# Side-chain choices for a minibinder against a Mesonia GNAT acetyltransferase

How do you fit a small helical protein onto a surface where greasy side chains, charges of both signs and open backbone groups sit side by side? Covering hydrophobic patches generally pays, but any polar group buried along the way needs a partner to replace its water. That is the problem at this site on a GNAT acetyltransferase domain-containing protein from Mesonia.

All structures and outcomes here are computed, and none has been checked by experiment.

Target sequence: MILEIKKVSTKDILSIRQQVLRNGKPIKECLFDGDNLETTQHFGLYKDQKITAIATIMKDSCNTFSNSNQYRLRGMAVLPEFQHLGLGKKLLSHCEKEIVKKTPTLLWFNARTKAVPFYKKLHFKVYGEEFNIPNVGPHYLMYKIYE

Starting 76-residue minibinder: METFGQRALRRYEEYRDAYLRYKQYFSGRDQRRFDELIARQERYRGRLDRLSDAEREEALDILFEMGLVLAGNANG

Co-folded model of the target and the binder:
Amino acid sequence: MILEIKKVSTKDILSIRQQVLRNGKPIKECLFDGDNLETTQHFGLYKDQKITAIATIMKDSCNTFSNSNQYRLRGMAVLPEFQHLGLGKKLLSHCEKEIVKKTPTLLWFNARTKAVPFYKKLHFKVYGEEFNIPNVGPHYLMYKIYE
Amino acid sequence: METFGQRALRRYEEYRDAYLRYKQYFSGRDQRRFDELIARQERYRGRLDRLSDAEREEALDILFEMGLVLAGNANG
């Protein structure tokens, strides 16, 4: 088994976003604002040369936090047949290594409520209350500070 | 049963109300984008059933983009 994490283009991540995050909706609904910003990096985790997991990081500030250097995690997704194998943890760790090159920093995202236990095990904290995103479901704002 | 205007208004109000209620969980970029989309859609809000074909297409595009900003707020 060969695992490789590569920096990839927006084009390379869209099919997994479509399948896992957008329930098969048209590709144009799988684009996130900021996908093509200069600070945006997309990563794919390949298992035996097949892309199985994706994540996106970008410099983007949540007004709730006063930290001057903030990054946002978006579109974290693992193909269903590859879930629960630690691939999400490996990919997130890679993203964390990229952002800690510029400490102090804060990483934040709105996690689906079902994913909160996964991120808590990785030492992310919850901020505030559960909120519902229409047509997507319940979420919590989560964050981690790197000093 | 519902006209186009009634459906579009209901969806617009659902998106707008979710954003306003949970605005603090959105980035500054998302807030500026959503505020712009609100301002654009408000120009049509009172006459959604009386739009030209071009105006109807723009109103639908705005609703689509509002949905994208909300959905993109989710990490997955």

Each variant is compared with the reference, meaning the best design so far. Swaps are always in the binder.

## 1. S27H

It would seem that S27H leaves predicted affinity far lower. Binder S27, in the loop after helix 1, hydrogen-bonds to target D60 and rests against target W108. With histidine, the binder cannot be placed reliably, so there are no new contacts to read. My inference is that this spot fits a small hydroxyl better than a ring.

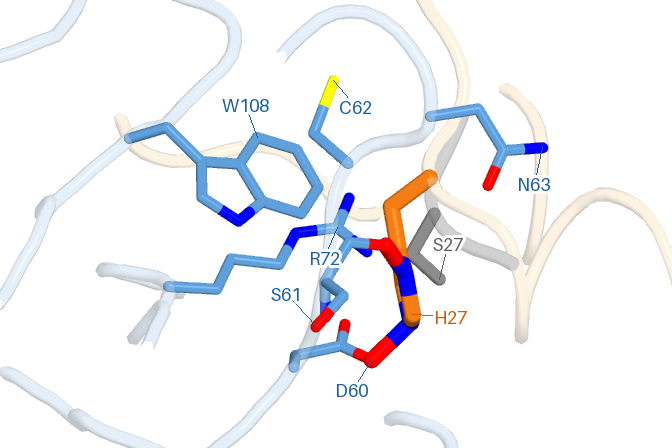
S27H beside target D60, R72 and W108, with the old side chain gray, the new one orange and target residues blue. Here and below, any dashes link polar atoms that lie close in one sampled model; the description keeps to bonds found in a majority of the models.

## 2. Y25D

Applied to the reference, Y25D is predicted to disfavor binding heavily. This helix 1 tyrosine lies against target F131 and L141, hydrogen-bonds to the backbone of target E129, and uses its own backbone to bond with target N110. The aspartate variant yields no trustworthy complex, plausibly because a short, charged group is a poor cover for a hydrophobic patch.

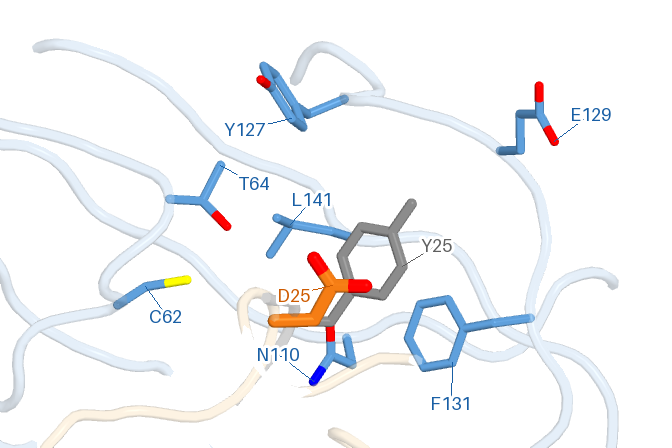
Y25D with target N110, E129, F131 and L141.

## 3. Y22V

Honestly, the Y22V mutant looks like a wash in the prediction. Either residue leans on target F131 from helix 1, which suggests that a smaller hydrophobic group suffices. Elsewhere, binder R29 trades target L37 for a salt bridge with target D60, and binder N73 loses a hydrogen bond to target N110. Tyrosine stays.

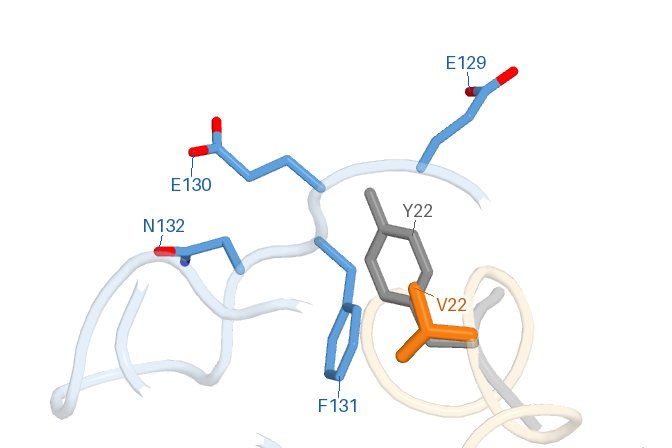
Y22V near target E129, F131 and N132.

## 4. Y25W

Modelled affinity appears to drop with Y25W. Tryptophan preserves the packing against target F131 and L141 and the backbone bond to target N110, but loses the hydrogen bond to the target E129 backbone. Binder N73 picks up a backbone bond to target R72, apparently without compensating. Tyrosine's hydroxyl, its shape, or both probably matter.

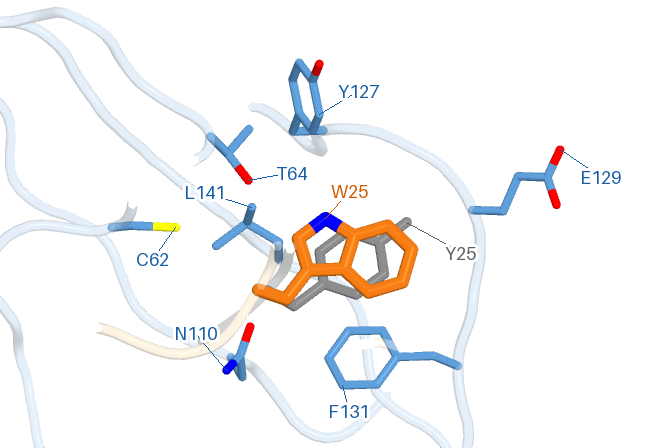
Y25W among target N110, E129, F131 and L141.

## 5. A71F

On the reference, A71F is computed to be binding-neutral. The alanine, in helix 3, makes a backbone hydrogen bond to target R22. Phenylalanine gives that up and instead nestles against target R22, F32 and V136. The gain and loss may cancel, and the swap is not kept.

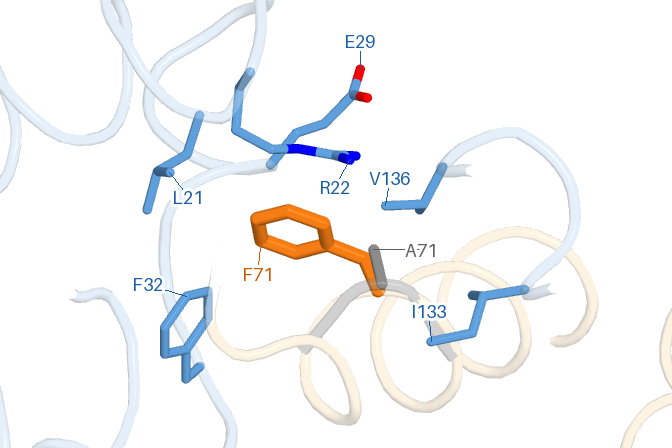
A71F with target R22, F32 and V136.

## 6. A71I

Frankly, the modelled A71I mutant looks no different from the reference. Isoleucine also exchanges the backbone bond to target R22 for packing, here against target R22 and V136. Binder R29 switches from target L37 to D60, and binder N75 loses a bond to the target M76 backbone. A branched side chain seems to fit without adding anything.

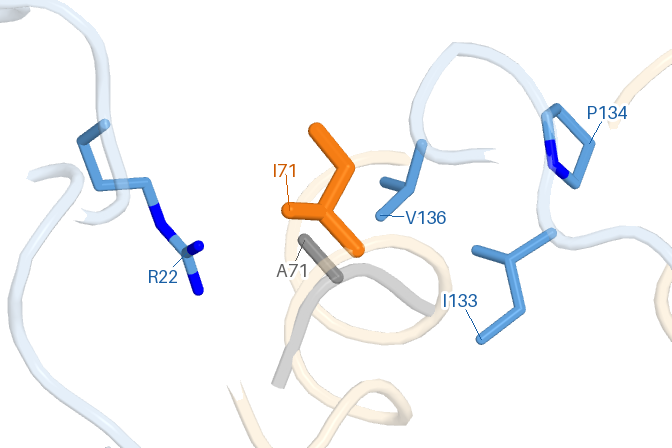
A71I near target R22, I133 and V136.

## 7. G28P

It would seem that G28P lowers predicted affinity. Binder G28, at the start of helix 2, shares a backbone-to-backbone hydrogen bond with target S61. Proline, which has no amide hydrogen, loses that bond and presses against target S61 and N63. Among other shifts, binder Y25 and N75 lose their side-chain bonds to the backbones of target E129 and M76, so the cost may extend beyond this position.

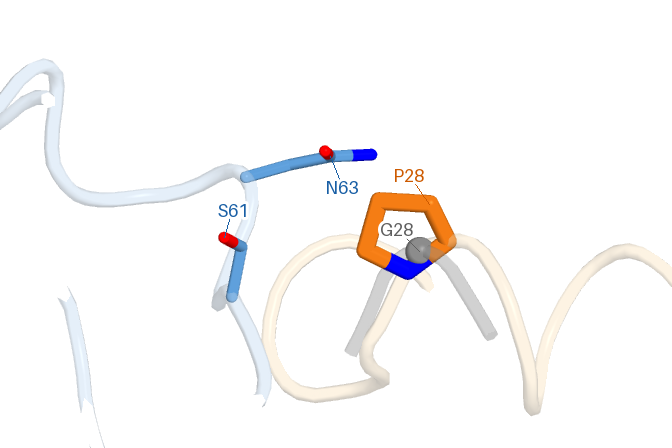
G28P beside target S61 and N63.

## 8. E65Q

Applied to the reference, E65Q favors predicted binding and is carried forward. Neither residue at this helix 3 position makes a lasting contact with the target. Elsewhere, binder N75 gains packing against target N110 while losing target L73 and a bond to the target G75 backbone, and binder R29 leaves target L37. These contacts do not explain the gain. Removing a negative charge could act indirectly, but that is a guess.

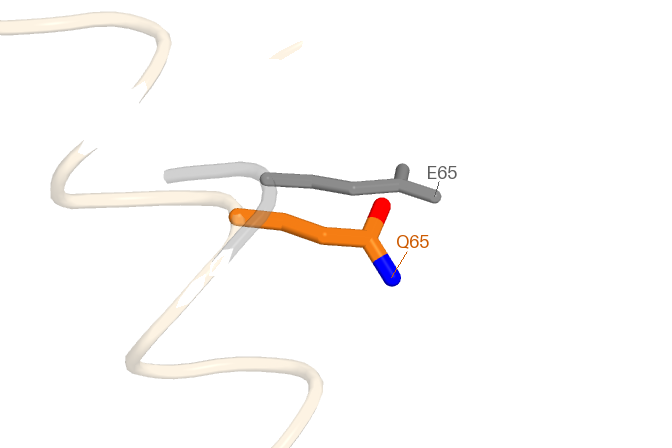
E65Q, with no target residue near enough to be drawn.

## 9. F26A

In truth, F26A looks like a draw in the model, and the E65Q reference stands. The loop phenylalanine only grazes target C62 and N63. With alanine, the backbone at this position hydrogen-bonds to target N63, and binder K23, Q24 and Y25 add contacts with target N63, T64 and G128. The ring seems dispensable, yet the extra contacts bring no net benefit.

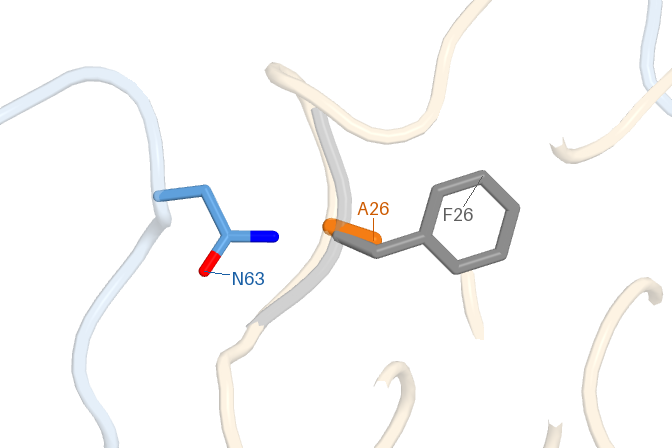
F26A next to target N63.

## 10. A74S

Predicted affinity comes out higher with A74S, which joins E65Q in the reference. The alanine, in the binder's C-terminal tail, sits against target H139. Serine keeps that contact and adds a hydrogen bond to the histidine. The likely benefit is a polar partner for the imidazole at very little extra bulk.

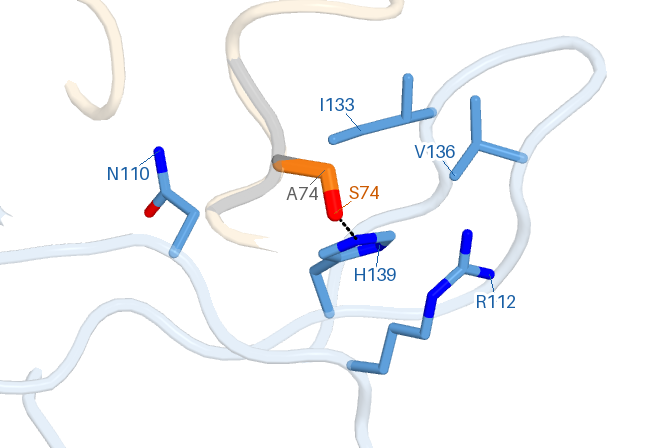
A74S with target N110, R112 and H139.

## 11. A71E

Added to the reference, A71E is expected to be neutral for binding. In this background, alanine only brushes target R22, I133 and V136. Glutamate contacts target R22 and V136, forms salt bridges with target R22 and K25, and hydrogen-bonds to target N135, while binder F64 gains contact with target K28. The cost of desolvating and ordering these charges may offset their attraction. Alanine stays.

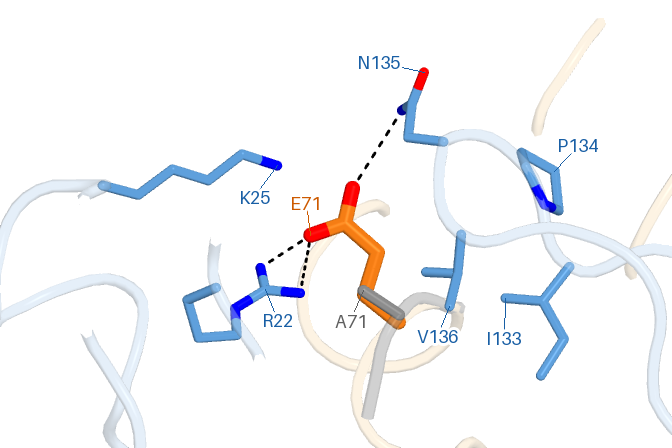
A71E among target R22, K25, N135 and V136.

## 12. Y25L

Honestly, the Y25L mutant looks like a step backward in predicted binding. Leucine still covers target F131 and L141, but the hydrogen bonds to target N110 and the E129 backbone are gone. Together with the tryptophan and aspartate results, this suggests that the position needs both hydrophobic surface and a well-placed polar group.

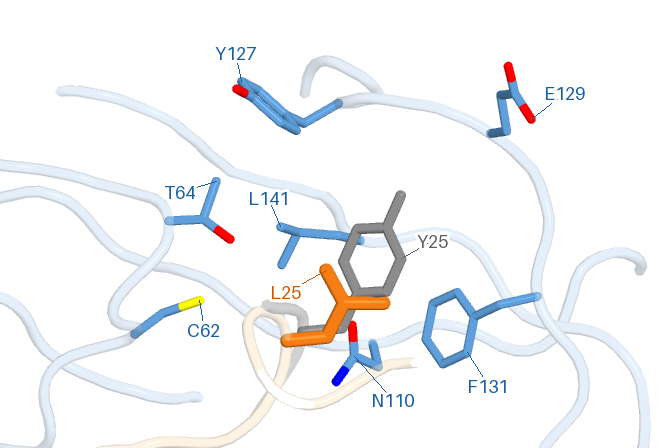
Y25L beside target N110, E129, F131 and L141.

## 13. G72A

It would seem that G72A leaves computed affinity where it was. This helix 3 position keeps its backbone hydrogen bond to target R74, and the new methyl meets target F32. There appears to be room for it but no reward, so glycine remains.

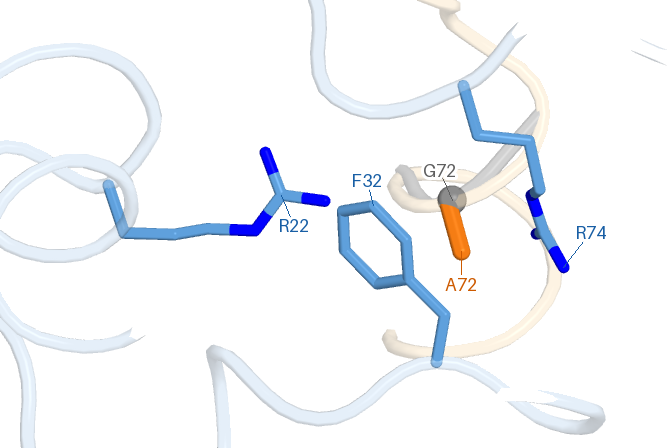
G72A near target R22, F32 and R74.

## 14. N73Q

Made on the reference, N73Q is predicted to favor binding and is kept. The asparagine, at the end of helix 3, hydrogen-bonds through its side chain to target R72 and N110. Glutamine loses those bonds and retains only the backbone bond to target N110. The contacts therefore do not account for the improvement.

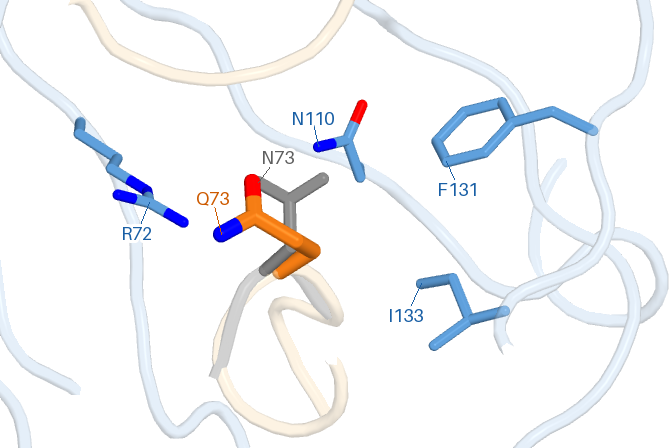
N73Q with target R72, N110, F131 and I133.

## 15. A71R

Frankly, A71R looks like a tie in the prediction and is not kept. Arginine lies along target R22 and V136, which alanine hardly reaches. Since aromatic, branched, acidic and basic residues all fare like alanine, this side chain probably contributes little.

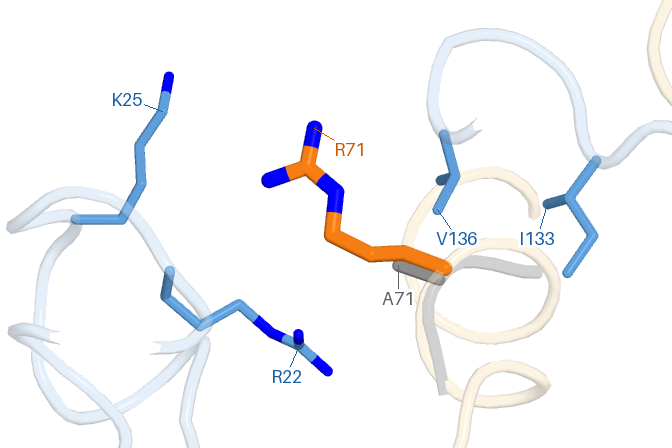
A71R beside target R22, K25 and V136.

## 16. G28D

Modelled affinity seems unmoved by G28D, so the reference stands. Aspartate preserves glycine's backbone bond to target S61 and adds packing and hydrogen bonds with target N63. Set beside proline, this suggests that an intact backbone interaction matters more here than the absence of a side chain.

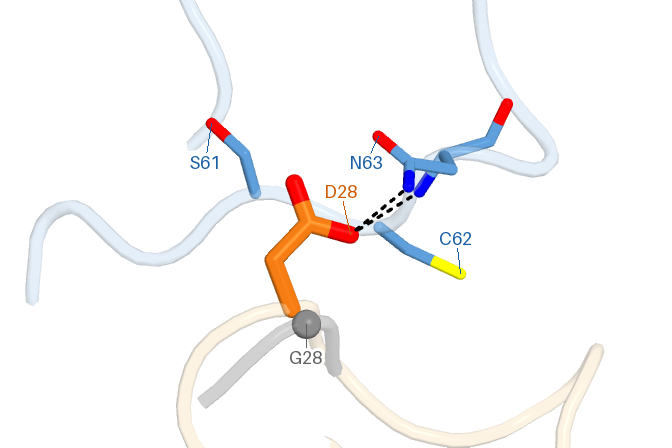
G28D near target S61, C62 and N63.

## What this target wants from a binder

The best design overall is E65Q+A74S+N73Q. Its predicted binding is far better than that of the start, and its interface is modelled with confidence.

Final sequence: METFGQRALRRYEEYRDAYLRYKQYFSGRDQRRFDELIARQERYRGRLDRLSDAEREEALDILFQMGLVLAGQSNG

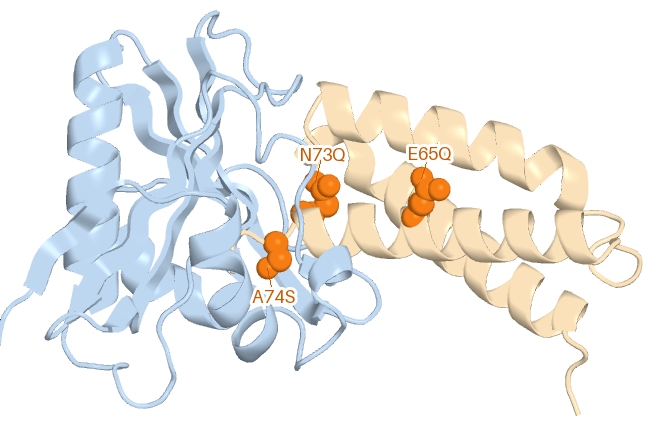
The whole final complex, with the target pale blue, the binder pale orange and the side chains of E65Q+A74S+N73Q as orange spheres.

The predictions favor keeping binder Y25, which combines packing against target F131 and L141 with a bond to the target E129 backbone. Nearby, they favor the small, polar binder S27 by target D60 and W108, and a binder residue 28 whose backbone can bond to target S61.

Toward the binder's C-terminus, they favor a small hydroxyl at 74 for target H139, and glutamine at 65 and 73 for reasons that remain unclear. The modelled interface also rests on binder N75, which bonds to target G75, M76, N110 and Y119, and on binder E14, Y15, A18 and L70 around target P134, although no swap tests these.

The predictions argue against aspartate, leucine or tryptophan at binder position 25, histidine at 27 and proline at 28. The swaps tried at 22, 26, 71 and 72 are tolerated without gain, so added contacts alone are a poor reason to expect tighter binding.